The target is the quinol monooxygenase YgiN from Pseudomonadota.

Target sequence: MIHVLAIITTKPGQRDTVLDAFRANVPAVHAEEGCIEYGAAIDTDGVGPIQAPLGPDTFVVVEKWASLDALKAHAAAPHMAAYGARTKEHIVSRVIHVLSPT

Starting nanobody, numbered sequentially along the chain: EVQLVESGGGLVQAGESLRLSCAASGSTLSFIRMGWYRQPPGKQREGVAAINSDDETNYAESVKGRFAISKANAKNTVYLQMNSLRPEDTAVYYCKVSSDDDYYWGQGTQVTVSS

Co-folded model of the target and the binder:
């Protein structure tokens, strides 16, 4: 079991554009062998002081993969290359955390 | 041992409708996502529609407005209403369900749309 948190920051005001492209790609990712979870999340409103906000131009991709090999195949998939090309000009930064459950 | 039983496939003419169902059995499970995928002849499996535990849905662009996914939680069953079928919708249709730690594929049901 591999967990991934991908923290994606877009150019100001372009988060919805990237999220539209992300959601269009989700069915292809869910069809991949070894995909357990793949979806995007943003700040929840009304949480209070415990929350460290991501901000209005950031979203997180929350992922679970059955194996490291499944994650590597995902990274190499043609639909991921197409998604990357479609979104490249809108993205400022990507911080990827690849994690094991304890 | 989760078992997925798909039904509702068959041969239809273009413009007609079909409803697929997929019932999960074999153990007590809480699914976070249920969905439909298809493999057209000679092509790779592709996503069609999915629904999560919060009833949020997503669709492949090629089926938006024609297909509708729904679920019946009490029956652990997911449905795909396929309207305005086209020859390019011809494929083996698979259901997939995901829990927190695992995923399961159905065996598939053939859908053939003649012109």
């Amino acid at each position: 079991m591999i967990h991934v948190l991908a923290i994606i920051t877009t150019k100001p005001g372009q988060r919805d554009t990237v999220l539209d492209a992300f959601r269009a790609n989700v069915p292809a990712v869910h069809a991949e062998e070894g995909c357990i979870e793949y979806g995007a999340a943003i700040d929840t409103d009304g949480v209070g002081p415990i929350q460290a906000p991501l901000g209005p131009d950031t979203f997180v991709v929350v992922e679970k993969w059955a194996s490291l090999d499944a994650l590597k195949a995902h990274a190499a998939a043609p639909h991921m290359a197409a998604y990357g090309a479609r979104t490249k000009e809108h993205i400022v930064s990507r911080v990827i955390h690849v994690l094991s459950p304890t | 041992e989760v078992q997925l039983v798909e039904s509702g496939g068959g041969l239809v003419q273009a413009g007609e409708s079909l409803r697929l169902s997929c019932a999960a059995s074999g153990s007590t499970l809480s699914f976070i996502r249920m969905g439909w995928y298809r493999q057209p002849p000679g092509k790779q499996r592709e996503g069609v529609a999915a629904i999560n535990s919060d009833d949020e849905t997503n669709y492949a662009e090629s089926v938006k407005g024609r297909f509708a996914i729904s679920k019946a939680n009490a029956k652990n069953t997911v449905y795909l209403q396929m309207n305005s079928l086209r020859p390019e919708d011809t494929a083996v249709y698979y259901c997939k369900v995901s829990s927190d730690d695992d995923y399961y594929w159905g065996q598939g049901t053939q859908v053939t749309v003649s012109s």

All structures and binding outcomes here come from computation, and none has been measured.

Step 1 changes the binder's arginine 33 to tyrosine, in CDR1. My guess, from the prediction, is that this weakens binding. Neither the starting design nor the variant settles into a reliable position on the target, so there are no contacts to explain the difference. The starting design remains the reference.

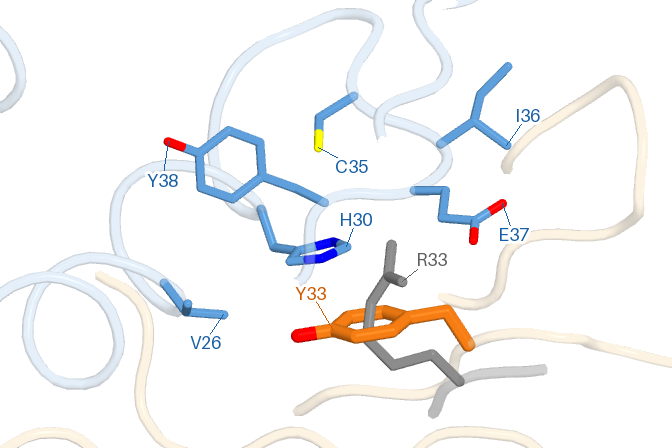
Arginine 33 to tyrosine near the target's His30, Glu37 and Tyr38, with the old side chain gray, the new one orange and target residues blue. Dashes in these pictures mark polar contacts in a single prediction; the text counts only contacts that most of the models share.

Step 2 changes arginine 33 to asparagine and, in CDR3, lysine 96 to arginine and serine 98 to alanine. This variant is expected to bind less tightly than the reference. Its placement is again uncertain, and no single replacement can be blamed. All three are dropped.

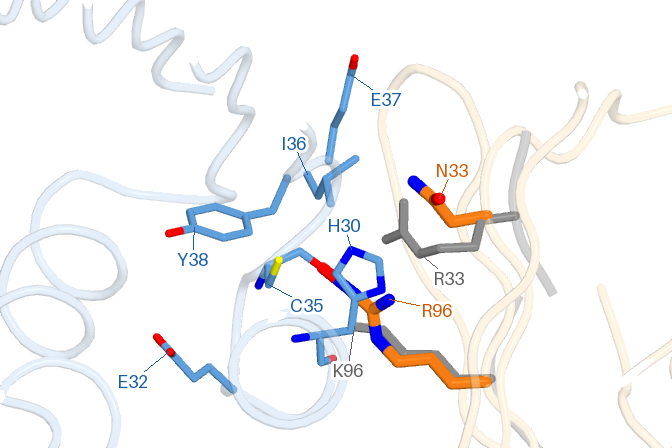
Lysine 96 to arginine and arginine 33 to asparagine, with the target's His30, Glu32, Cys35 and Glu37.

Step 3 changes arginine 33 to methionine and glutamate 56 to arginine, in CDR2. Predicted hold on the target: tighter. The binder now takes a defined position, with Met33 resting against the target's His30 and Glu37, while Arg56 finds no lasting partner. A flexible, uncharged side chain plausibly suits this spot, though the two replacements share the credit. The variant becomes the reference.

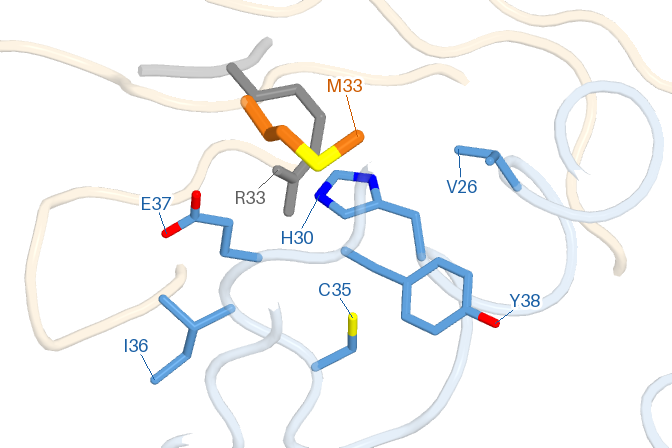
Arginine 33 to methionine, with the target's His30, Glu37 and Tyr38.

Step 4 changes tyrosine 59 to methionine in CDR2 and aspartate 100 to glutamine in CDR3. I expect binding to stay about the same. Either residue at 59 only grazes the target's Arg23, Ala24 and Pro27. Gln100 gives up the aspartate's salt bridge to target Lys64 but keeps the hydrogen bond made through its own backbone, which suggests that the charge pair is dispensable. The reference stands.

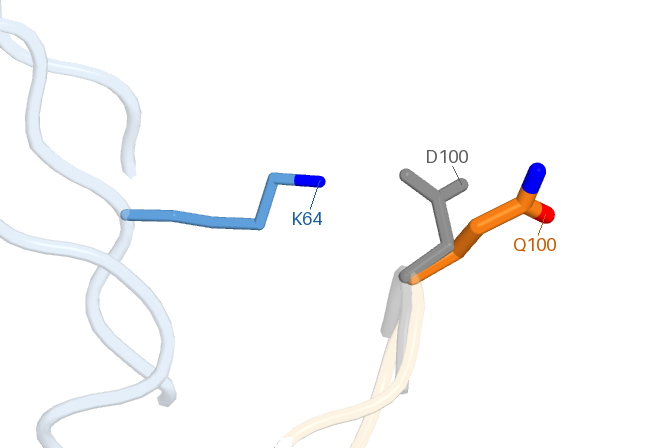
Aspartate 100 to glutamine, with the target's Lys64.

Step 5 combines threonine 57 to proline, in CDR2, with tyrosine 59 to methionine and aspartate 100 to glutamine. The model predicts tighter binding than for the reference. Positions 59 and 100 behave as in step 4, so the proline appears to make the difference in this background. Neither Thr57 nor Pro57 keeps in contact with the target; proline may instead restrain the neighboring backbone in a useful shape. All three replacements enter the reference.

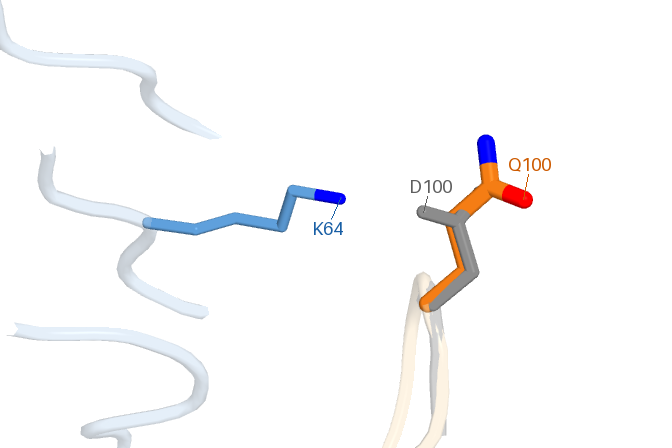
Aspartate 100 to glutamine as made in step 5, beside the target's Lys64.

Step 6 changes serine 98 to threonine. Computed effect on the binder's grip: much looser. Both residues lie against target Ile36 and hydrogen-bond to its backbone, but the serine also bonds to target His30, where the threonine only presses against it. The added methyl group probably crowds a close fit. Ser98 stays.

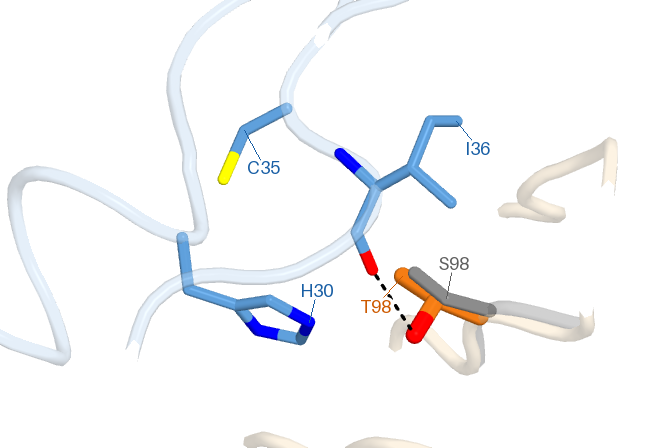
Serine 98 to threonine, with the target's His30, Cys35 and Ile36.

Step 7 changes aspartate 101 to glycine and aspartate 102 to glutamate, both in CDR3. My reading of the prediction is that binding weakens greatly. Before and after, 101 skims the target's Met1 and Ile36, and 102 skims Ile36. The losses come nearby: Ser98 no longer bonds to target His30, nor the Gln100 backbone to target Lys64. The pair may disturb the shape of the loop, and it is discarded.

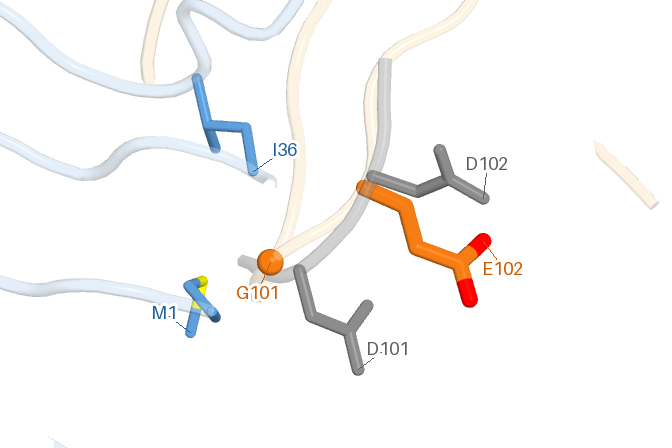
Aspartate 101 to glycine and aspartate 102 to glutamate, with the target's Met1 and Ile36.

Step 8 changes asparagine 58 to serine, in CDR2, and methionine 59 back to tyrosine. The variant should, by prediction, bind less tightly than the reference. Asn58 lies along the target helix at Arg23, Val26 and Pro27, and the shorter serine no longer reaches Arg23. Contact at 59 remains marginal. Lost packing is a reasonable explanation, although the replacements are not separated. Neither is kept.

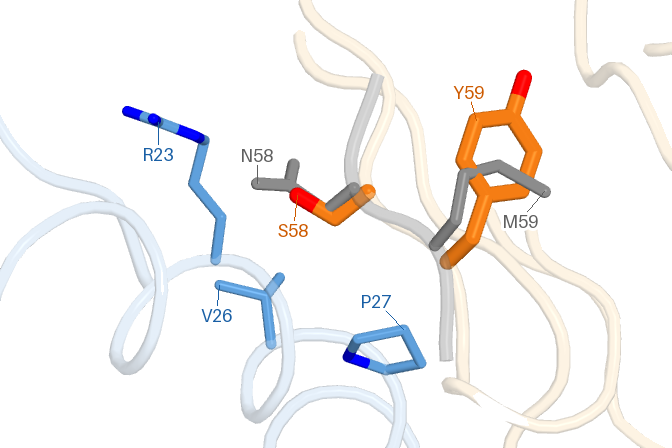
Asparagine 58 to serine and methionine 59 to tyrosine, with the target's Arg23, Val26 and Pro27.

Step 9 changes tyrosine 103 to glutamine, in CDR3. Predicted hold on the target: far tighter. Glutamine preserves the hydrogen bonds to target Glu33 and the Gly34 backbone, and leans on Ile36 where the tyrosine leaned on Gly34.

The wider interface shifts too. The binder's framework Arg45 gains a hydrogen bond to the backbone of target Ala31, framework Trp105 meets target Glu33, and Ala50 in CDR2 meets target His30. Meanwhile, binder Tyr37 loses its packing and hydrogen bond with His30, and Ser98 loses its bond there as well, so that bond alone may not explain step 6. I infer that a slimmer polar side chain lets the binder seat itself better. This is the new reference.

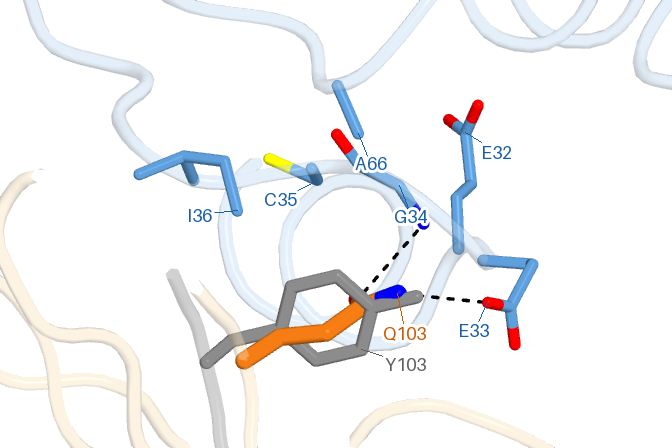
Tyrosine 103 to glutamine, with the target's Glu33, Gly34 and Ile36.

Step 10 changes arginine 56 to asparagine and proline 57 to lysine. I expect much weaker binding, and the model no longer places the binder reliably. In the reference, Arg56 sits near the target's Arg23, so removing its positive charge might seem helpful. Any such relief may be outweighed by losing the proline, but the two effects cannot be told apart. Both are rejected.

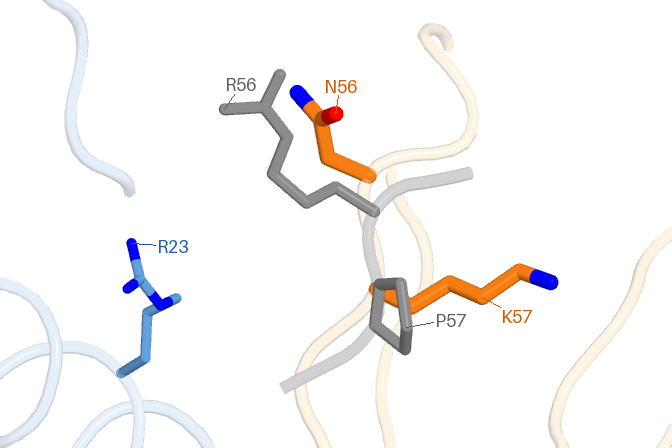
Arginine 56 to asparagine and proline 57 to lysine, with the target's Arg23.

Step 11 changes glutamine 103 to serine. This variant is predicted to bind far less tightly than the reference. Serine seems too short to reach the target's Glu33, Gly34 and Ile36, and makes no stable contact. Binder Tyr37 returns to target His30, but hydrogen bonds disappear from Arg45 to the target's Ala31 backbone, from Lys96 to its Cys35 backbone, and from the Gln100 backbone to its Lys64. Simply making 103 smaller is not enough, and glutamine stays.

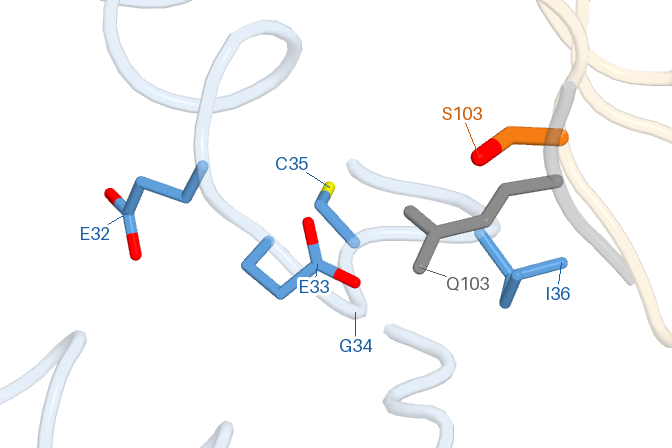
Glutamine 103 to serine, with the target's Glu33, Gly34 and Ile36.

Step 12 changes aspartate 101 to histidine. Modelled effect on the binder's hold: neither noticeably tighter nor looser. Each side chain just brushes the target's Met1, so this peripheral position seems not to need a negative charge. The reference keeps Asp101.

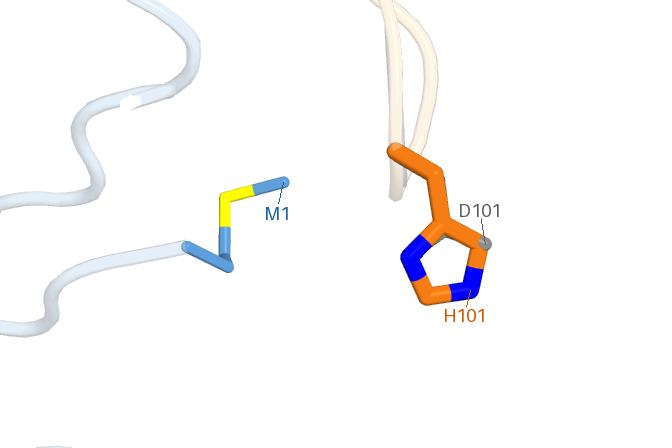
Aspartate 101 to histidine, with the target's Met1.

Step 13 changes glycine 35 to leucine in CDR1, alanine 50 to glutamine and arginine 56 to lysine. My guess from the model is that binding falls sharply, and no dependable binding position remains. In the reference, Gly35 lightly touches target His30 and Ala50 sits against it. Larger side chains could crowd that histidine, whereas the replacement at 56 preserves the charge. None is tested alone, and none is kept.

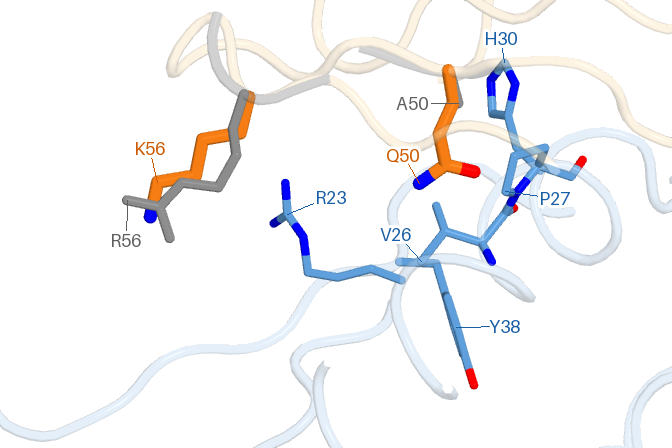
Alanine 50 to glutamine and arginine 56 to lysine, laid onto the reference's pose near the target's Arg23, Pro27 and His30.

Step 14 changes methionine 34 to leucine, in CDR1, and asparagine 58 to valine. The variant is expected to bind much less tightly, with its placement now in doubt. Met34 has only fleeting contact with target His30 and may mainly support the binder's fold. Valine is nonpolar and branches close to the backbone, so it may fit poorly where Asn58 meets the target helix. Either could be responsible, and the reference is unchanged.

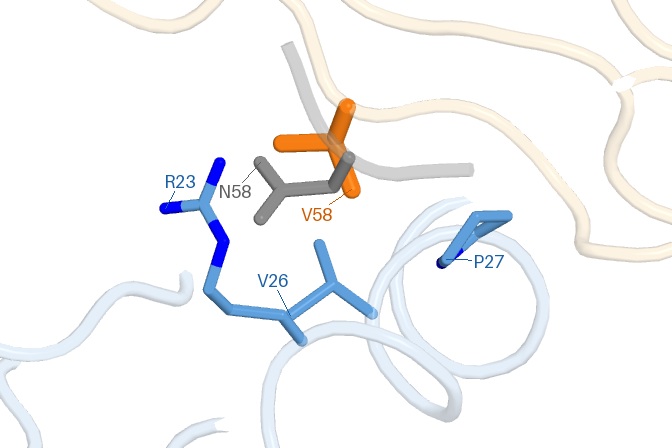
Asparagine 58 to valine, with the target's Arg23, Val26 and Pro27.

Step 15 changes methionine 59 to tyrosine and glutamine 103 to tyrosine, restoring both starting residues. Predicted grip on the target: far looser. Contact at 59 is still faint. Tyr103 keeps the hydrogen bonds to the target's Glu33 and Gly34 but packs against Gly34 instead of Ile36. Binder Tyr37 regains target His30, while Met33 leaves target Tyr38, Arg45 loses its bond to target Ala31, and Trp105 leaves target Glu33. This largely reverses step 9, pointing to 103 as the main cause. Both replacements are dropped.

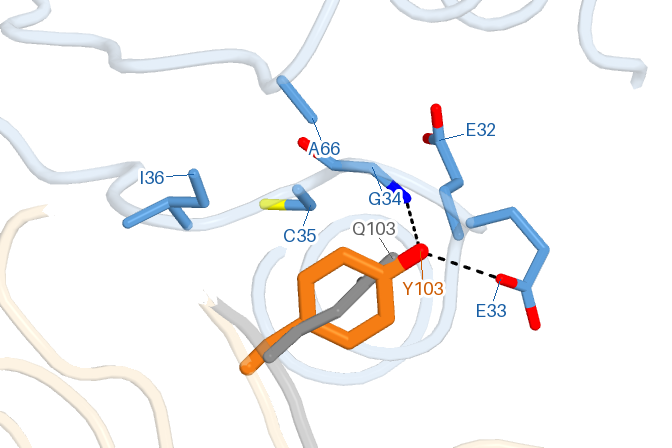
Glutamine 103 to tyrosine, with the target's Glu33, Gly34 and Ile36.

Step 16 changes glutamine 103 to arginine. I expect this to weaken binding greatly, and the computed complex loses its defined arrangement. Arginine might seem a natural partner for the target's Glu33, but it is longer than glutamine and its side chain only donates hydrogen bonds. Together with serine and tyrosine, it suggests a site that is particular about length and shape. Gln103 is retained.

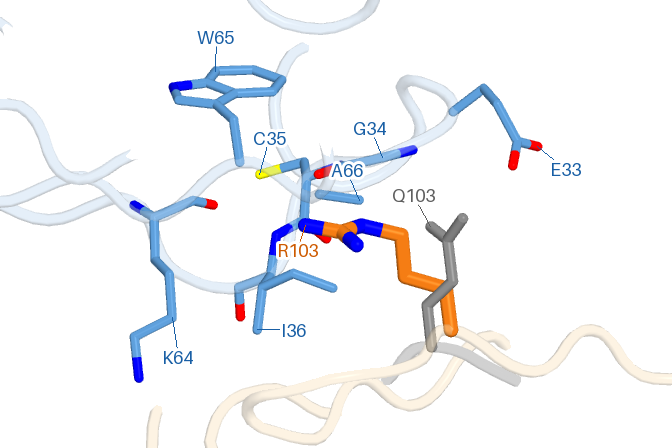
Glutamine 103 to arginine, laid onto the reference's pose near the target's Glu33, Gly34, Ile36 and Lys64.

Step 17 changes methionine 33 to lysine. The prediction is that this variant binds far less tightly than the reference, with no trustworthy position on the target. Met33 nestles against the target's His30, Glu37 and Tyr38. Lysine is similarly slender, but burying its charge there is probably costly despite the nearby glutamate. Arginine, tyrosine and asparagine also gave no settled complex in earlier backgrounds, consistent with a need for a flexible, nonpolar chain. Met33 stays.

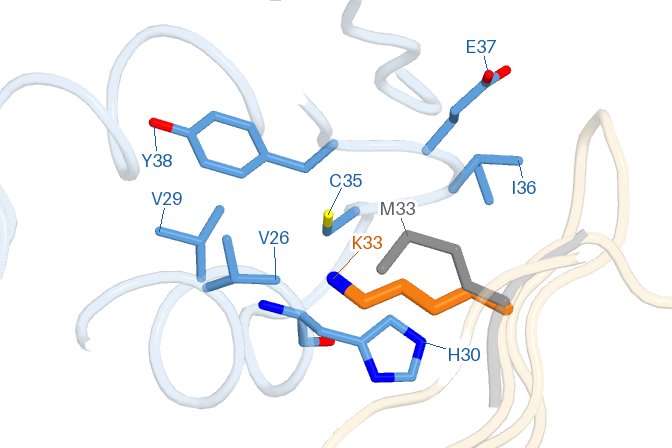
Methionine 33 to lysine, laid onto the reference's pose near the target's His30, Glu37 and Tyr38.

Step 18 changes methionine 34 to arginine, glycine 35 to proline and proline 57 to valine. Computed hold on the target: much looser, and the binder's placement is unresolved. Met34 and Gly35 only skim target His30, and Pro57 has no steady partner, so direct contacts explain little. A charge at 34, a rigid backbone at 35 or lost rigidity at 57 could each distort the binder. All three are discarded.

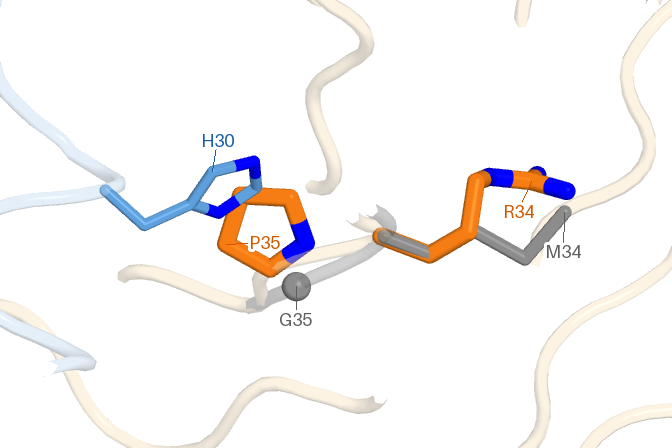
Glycine 35 to proline and methionine 34 to arginine, laid onto the reference's pose near the target's His30.

Step 19 changes asparagine 58 to leucine and methionine 59 to tryptophan. My expectation is much weaker binding, as the model again finds no convincing complex. In the reference, Asn58 lies against the target's Arg23, Val26 and Pro27, with Met59 at the fringe of the same helix. Added hydrophobic bulk may not fit there, although neither replacement is isolated. The reference stands.

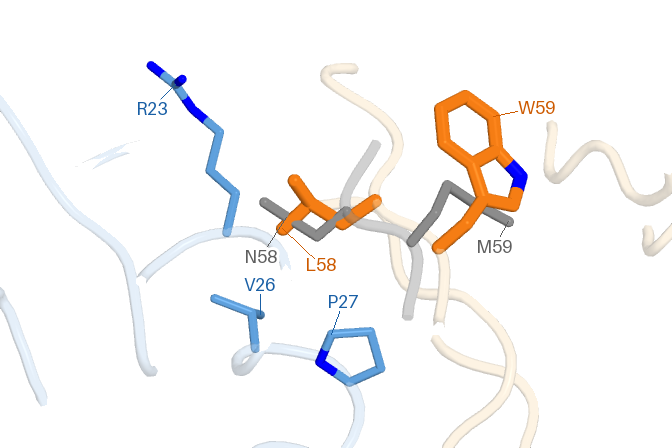
Asparagine 58 to leucine and methionine 59 to tryptophan, with the target's Arg23, Val26 and Pro27.

The best design overall is the one from step 9, carrying Met33, Arg56, Pro57, Met59, Gln100 and Gln103. It is predicted to bind far better than the starting nanobody, and its interface is modelled with confidence.

Final sequence: EVQLVESGGGLVQAGESLRLSCAASGSTLSFIMMGWYRQPPGKQREGVAAINSDDRPNMAESVKGRFAISKANAKNTVYLQMNSLRPEDTAVYYCKVSSQDDQYWGQGTQVTVSS

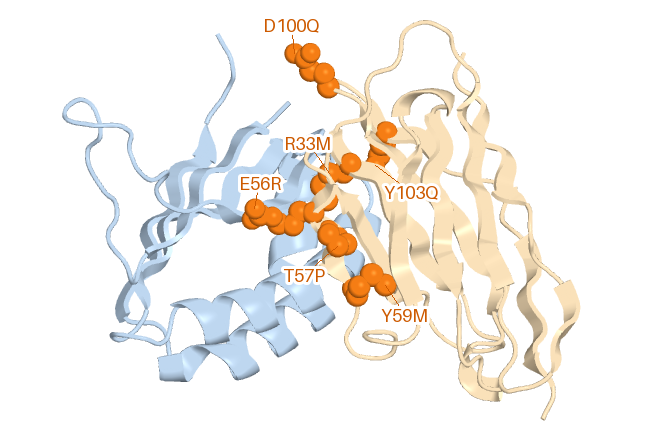
The whole final complex, with the target pale blue, the binder pale orange and side chains that differ from the start as orange spheres.

The predictions favor a binder that covers the target from the helix at Arg23 through the Glu32 to Cys35 loop and onto the strand at Ile36 to Tyr38. The clearest preferences on the binder are flexible, nonpolar methionine at 33, against the target's His30, Glu37 and Tyr38; small, polar serine at 98, against its Ile36; and mid-length, neutral glutamine at 103, bonding to its Glu33 and Gly34.

Much of the remaining interface uses the target's backbone, where binder Lys96 bonds to His30, Glu32 and Cys35, and Arg45 to Ala31. The binder's Tyr37 and Trp105 cover target Ala31, with Trp105 extending to Glu32 and Glu33, while its Ile32 rests on target Glu37 and its Gln100 backbone holds target Lys64. Evidence from combined replacements also supports proline at 57, asparagine at 58 and small residues at 35 and 50. Position 101 tolerates histidine, and a salt bridge from 100 appears optional.

The predictions argue against a positive charge at 33, threonine at 98, and a short, aromatic or positively charged residue at 103. Less directly, they discourage added bulk around the target's His30 or along its helix, and changing 101 to glycine together with 102 to glutamate.